Biochemist: The target is an integron cassette protein from Gammaproteobacteria: MSHNHTFSEQDWPFDCPVETLVVTTKLVYDKSEPIVQVIHYEDGEWQFMCNTTDDPDDGIVVCMGCFFQKFPEVAQLADLPLGFDAYRDDINQPWDIEKLED

The starting binder is a nanobody: EVQLLESGGGEVQPGGSLRLSCAASGFTRGPLSMSWYRQAPGKQREWVSTILSGGNANYAESVKGRFTISRDNAKNTLYLQMSSLRAEDTAVYYCAASKIVRWGIDRFSASAFDYWGQGTLVTVKP

The two are predicted to dock like this:
Amino acid sequence: MSHNHTFSEQDWPFDCPVETLVVTTKLVYDKSEPIVQVIHYEDGEWQFMCNTTDDPDDGIVVCMGCFFQKFPEVAQLADLPLGFDAYRDDINQPWDIEKLED
Amino acid sequence: EVQLLESGGGEVQPGGSLRLSCAASGFTRGPLSMSWYRQAPGKQREWVSTILSGGNANYAESVKGRFTISRDNAKNTLYLQMSSLRAEDTAVYYCAASKIVRWGIDRFSASAFDYWGQGTLVTVKP
Repeated sequence: MSHNHTFSEQDWPFDCPVETLVVTTKLVYDKSEPIVQVIHYEDGEWQFMCNTTDDPDDGIVVCMGCFFQKFPEVAQLADLPLGFDAYRDDINQPWDIEKLED
Repeated sequence: EVQLLESGGGEVQPGGSLRLSCAASGFTRGPLSMSWYRQAPGKQREWVSTILSGGNANYAESVKGRFTISRDNAKNTLYLQMSSLRAEDTAVYYCAASKIVRWGIDRFSASAFDYWGQGTLVTVKP
């Protein structure tokens, strides 16, 4: 596993360290399947999920720096509070933000 | 208020077919995961099938090849096409939904779903 990214403080939009591990799917990361839900759990975990797999074998963990470098659009959600999610029907829709019910 | 209403249950001969529907109302944004569960008399509720809003579907081993789950996202309606029905398929069938995709091995647990219907009875005659 190699990290091919360097960010200045001005270029890093998240409050977490660049090396923070985040959860996504192989379909998002390897196939650019649209991200339709982003979850920022109370414990600080970030998830960036498509709606086309829930298979554990498709789950992957990557560093936030690597993820952001590949998907810079997620900077839009850098201020997503702990315990909230962001949802959209497709890539062309604005994010709908709600507090997680649990 | 979110409501899930199942329909389409009834009596059927062995080898027959039924199509169940679940109308979902009251969601301000579409549920990302919808599922069917069933409970036979004297048994624990068991998972039958789950479909994501993107169309990916999973099935319990006992129904693979006989049941097909589908959904119409525009109508917020979930379907279960059941064929080759057997006596052991007799149960109350429940619709369930979640606003998030549950990832991992617990994704088919009943606790993964926040919204439930009242059920529809399917009886496969002897």

Where do they meet?

Structural biologist: On target strands carrying Q37, Y87 and the acidic D85, D96 and E98, and along the target's C50–D55 loop. CDR1 faces the strands, CDR2 the loop, and CDR3 both. Numbering is sequential along each chain, not an antibody scheme. All structures and effects here are computed, not measured.

Biochemist: Assume G30→P enters CDR1. Is binding predicted to drop?

Structural biologist: No, it's predicted to rise. Glycine only grazes target Y87, whereas proline rests against it and may also stiffen the loop. Binder T28 gains a hydrogen bond to target E98, though CDR3 loses some contacts. P30 joins the baseline, the best design so far.

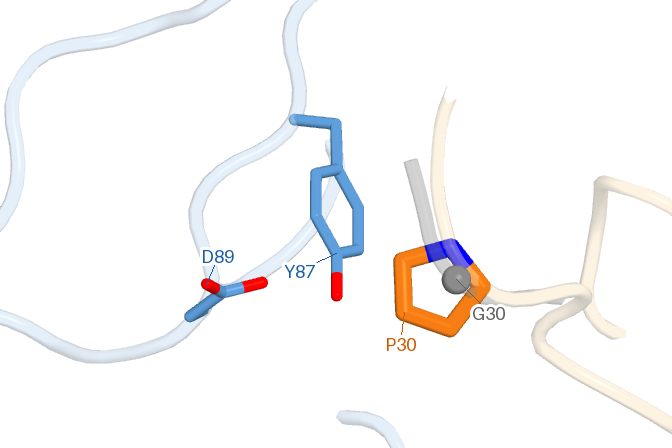
G30→P near target Y87 and D89, with the old side chain gray, the new orange and target residues blue. Dashes in these pictures mark polar contacts in a single prediction; the text counts only contacts that most of the models share.

Biochemist: If the baseline acquires L32→M in CDR1, which direction does binding move?

Structural biologist: Upward, the predictions say. Methionine keeps leucine's contacts with target Q37 and Y87 and adds V36 and N51, probably because its unbranched chain reaches farther. M32 is carried forward.

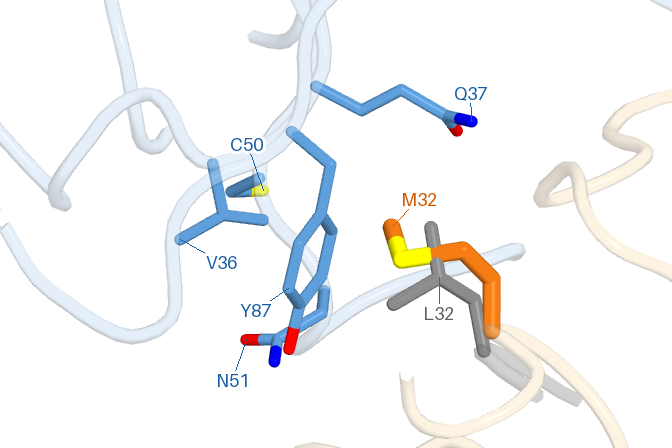
L32→M among target V36, Q37, N51 and Y87.

Biochemist: Does R29→I in CDR1 reduce binding?

Structural biologist: Yes, predicted binding falls sharply. Arginine forms salt bridges with target D85, D96 and E98 and lies against Y87. Isoleucine offers that acidic cluster no charge, a likely cause, although the variant cannot be reliably placed on the target. R29 stays.

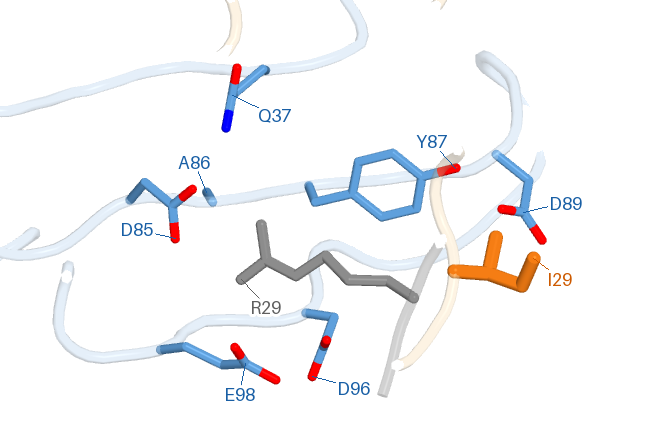
R29→I, overlaid on the earlier pose, near target D85, Y87, D96 and E98.

Biochemist: With T28→V/R107→K, would the complex be more or less stable?

Structural biologist: Much less stable, as modelled. In CDR1, valine lacks the hydroxyl to bond with target E98. In CDR3, lysine keeps the salt bridge to target D54 but loses arginine's hydrogen bond to that residue's backbone and its contact with P56. Either mutation could be responsible, and neither is kept.

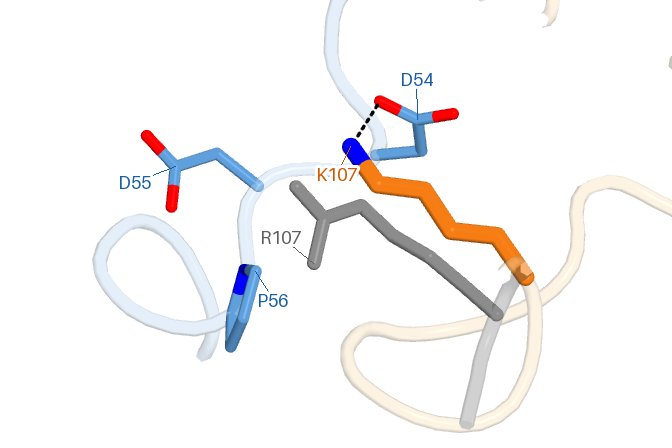
R107→K beside target D54, D55 and P56.

Biochemist: What is the expected outcome of R107→G?

Structural biologist: Probably diminished binding. Glycine gives up arginine's whole hold on target D54 and P56. Binder R102 finds salt bridges to target D43 and E45, apparently too little compensation, so the baseline stands.

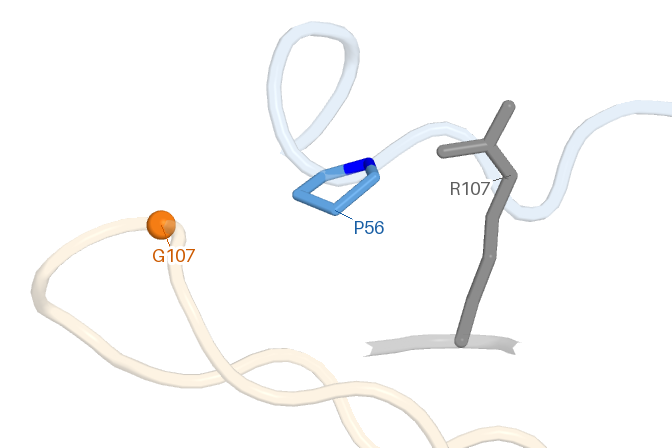
R107→G near target P56, with the old binder overlaid on the new pose.

Biochemist: Assume T28→L is introduced. Is binding predicted to drop?

Structural biologist: Yes, it's predicted to drop. Leucine merely brushes target E98, where threonine makes a hydrogen bond, and neighboring binder R29 loses its salt bridge to target D96. A small polar residue seems to suit this acidic edge, and T28 remains.

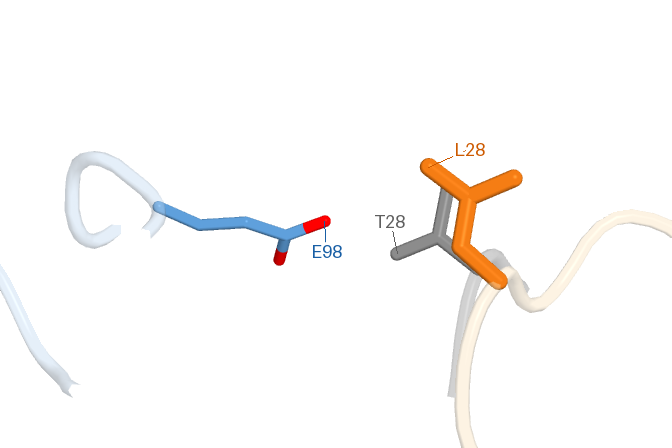
T28→L beside target E98.

Biochemist: Suppose the baseline acquires R107→Y. Which way does binding move?

Structural biologist: Downward, by prediction. Tyrosine still touches target D54, but without the salt bridge or backbone hydrogen bond, suggesting that bulk cannot replace arginine's polar interactions. The baseline is unchanged.

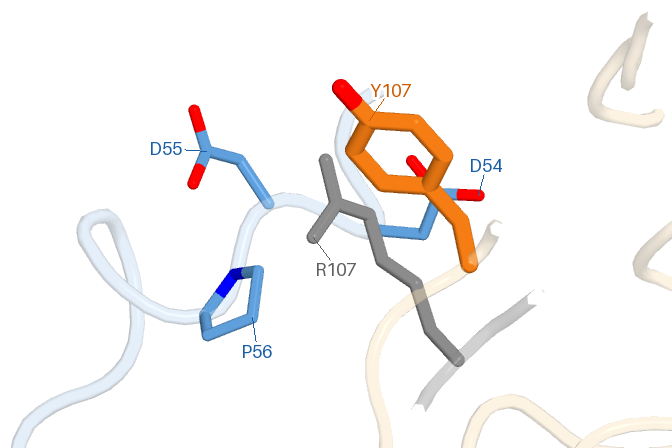
R107→Y beside target D54, D55 and P56.

Biochemist: Does G54→D in the binder's CDR2 reduce binding?

Structural biologist: Yes, the computed loss is large. Glycine makes a backbone-to-backbone hydrogen bond with target N51. Aspartate presses against target N51 and T52 but loses that bond, and its charge may be unwelcome on an acidic surface. Glycine stays.

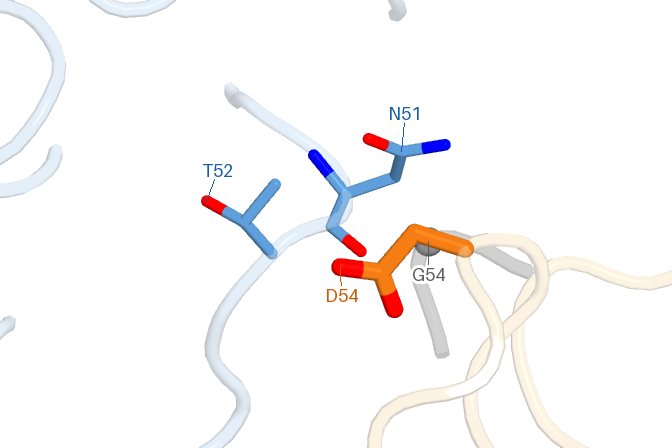
G54→D beside target N51 and T52.

Biochemist: If N58→F went into CDR2, would the complex be more or less stable?

Structural biologist: Less stable, in the prediction. Asparagine donates a hydrogen bond to target D54. Phenylalanine cannot, and only skims target T52 and D54, so it seems to give little back. N58 is retained.

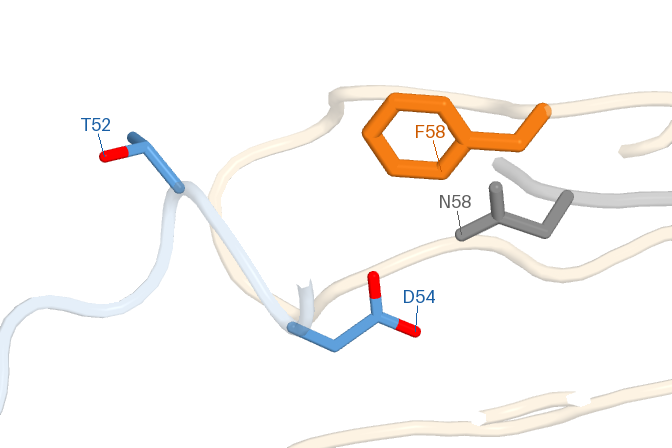
N58→F near target T52 and D54.

Biochemist: What is the expected outcome of G54→A?

Structural biologist: Probably unchanged binding. Alanine preserves the backbone bond to target N51 and adds packing against N51 and T52, while binder M32 loses target V36. A methyl group appears tolerated without benefit, so the baseline keeps glycine.

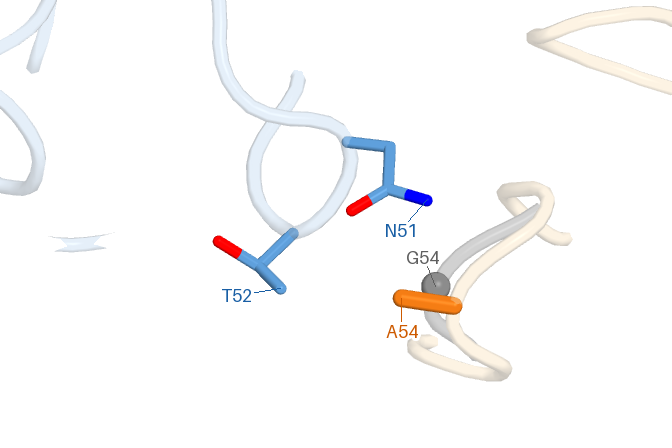
G54→A beside target N51 and T52.

Biochemist: Assume L52→Y/R107→M is introduced. Is binding predicted to drop?

Structural biologist: Yes, it's predicted to drop steeply. In CDR2, leucine lies along target N51 through D54, while tyrosine reaches only T53 and D54. Methionine touches target P56 but loses arginine's bonds to D54, and binder N58 loses its bond there too. The two effects cannot be separated, and both mutations are discarded.

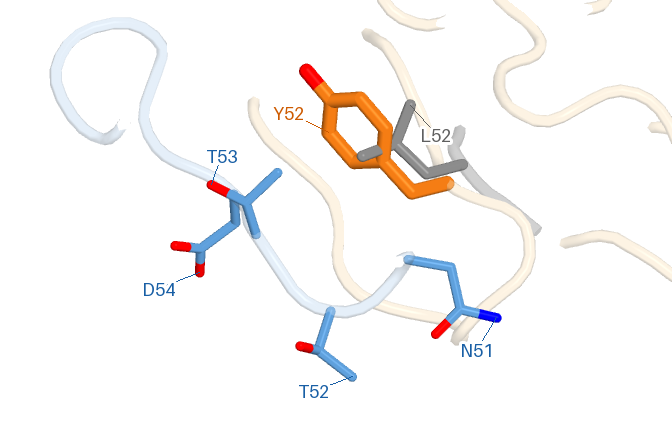
L52→Y along target N51, T52, T53 and D54.

Biochemist: If the baseline acquires S33→K in CDR1, where does binding go?

Structural biologist: Upward, as computed. Serine has no consistent partner, whereas lysine is long enough to form a salt bridge with target D54. That residue loses its hydrogen bond from binder N58, but binder V101 gains a backbone bond to target Q47 and contact with M49. The exchange appears favorable, and K33 is kept.

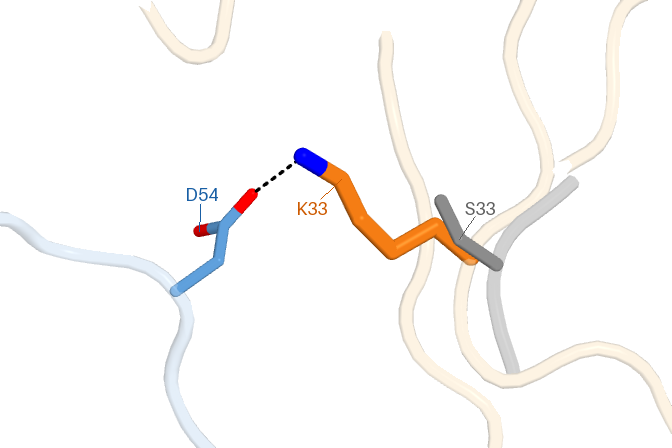
S33→K beside target D54.

Biochemist: Does N56→Y/S111→E reduce binding?

Structural biologist: No, it increases predicted binding. In CDR2, asparagine contacts target T52, while tyrosine's broad ring covers T53 as well. CDR3 position 111 makes no lasting target contact before or after. Tyrosine offers the visible explanation, but no variant isolates it. Both enter the baseline.

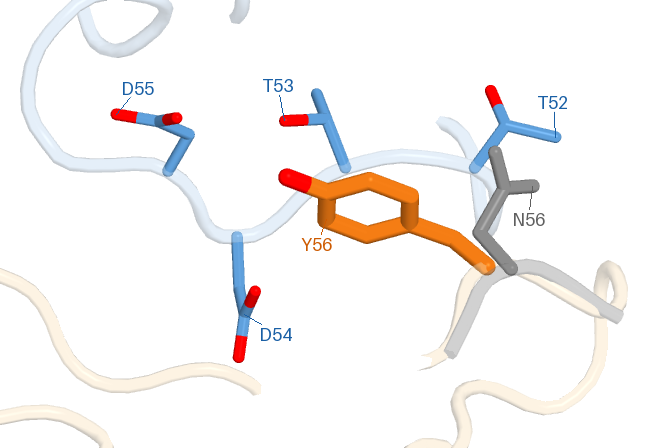
N56→Y near target T52, T53, D54 and D55.

Biochemist: With L52→I/I100→A, would the complex be more or less stable?

Structural biologist: Far less stable, as modelled. Isoleucine at 52 branches closer to the backbone than leucine and loses target T52 and T53. In CDR3, I100 by now sits against target I39 and Y41, while alanine scarcely reaches the surface. Both mutations thin the packing, so either may matter, and neither is adopted.

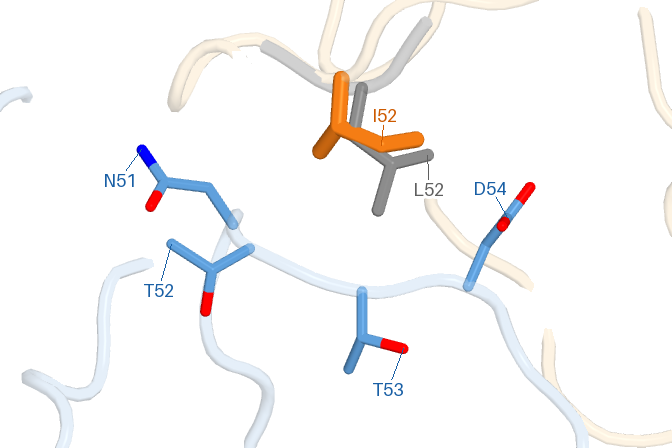
L52→I along target N51, T52, T53 and D54.

Biochemist: What is the expected outcome of G54→K/R107→K?

Structural biologist: Greatly diminished binding is expected. Binder K54 reaches the backbone of target D89 but forfeits glycine's bond to N51. Baseline R107 now bridges target D54 and D55, and K107 makes neither salt bridge. Both losses are plausible causes, and the baseline holds.

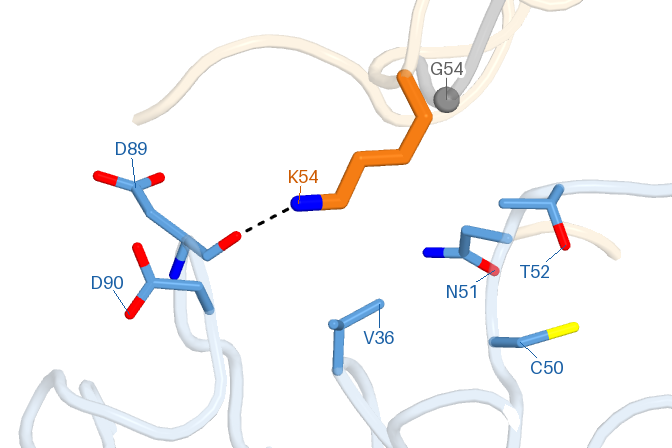
G54→K among target V36, N51, T52 and D89.

Biochemist: Assume I100→W is introduced. Is binding predicted to drop?

Structural biologist: Yes, it's predicted to drop a long way. Tryptophan keeps target I39 but trades Y41 for L100, and binder W103 loses target T25. The ring may be too bulky, though these modest shifts don't fully explain so large a fall. I100 stays.

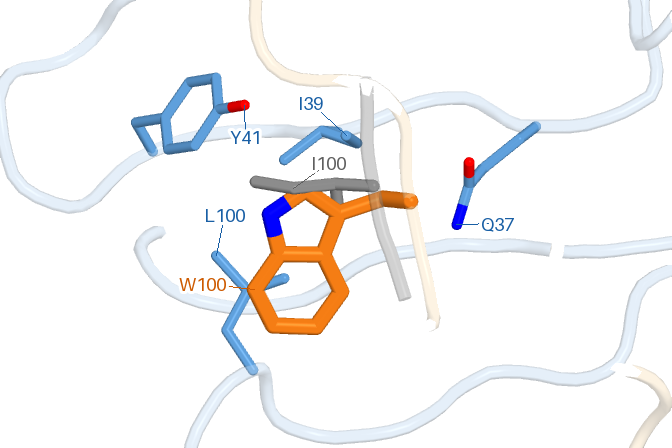
I100→W among target Q37, I39, Y41 and L100.

Biochemist: Which design is best overall?

Structural biologist: The one carrying G30→P/L32→M/S33→K/N56→Y/S111→E, with a confidently modelled interface and far better predicted binding than the start: EVQLLESGGGEVQPGGSLRLSCAASGFTRPPMKMSWYRQAPGKQREWVSTILSGGYANYAESVKGRFTISRDNAKNTLYLQMSSLRAEDTAVYYCAASKIVRWGIDRFSAEAFDYWGQGTLVTVKP

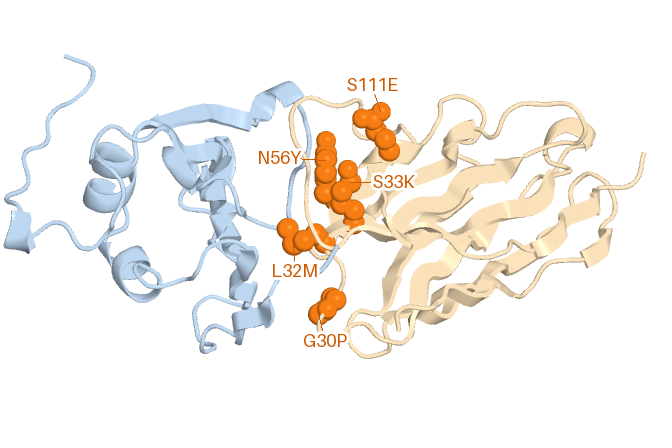
The final complex, with the target pale blue, the binder pale orange and mutated side chains as orange spheres.

Biochemist: So what does this target want from a binder?

Structural biologist: The predictions favor positive charge at two acidic patches: binder R29 against target D85, D96 and E98, supported by the hydroxyl of binder T28, and binder K33 and R107 at the target loop around D54. They also favor well-fitted packing: binder P30 on target Y87, a flexible M32 by target Q37 and N51, and a medium-sized I100 on target I39 and Y41. Binder L52 and Y56 line the target loop, though neither is tested alone, and binder W103 packs broadly but is never varied.

Binder position 54 does best small, as glycine or alanine, preserving its backbone bond to target N51. The predictions argue against long or charged side chains there, tryptophan at 100, replacing the arginines at 29 or 107, and swapping hydrogen-bonding side chains for hydrophobic ones beside the target's acids.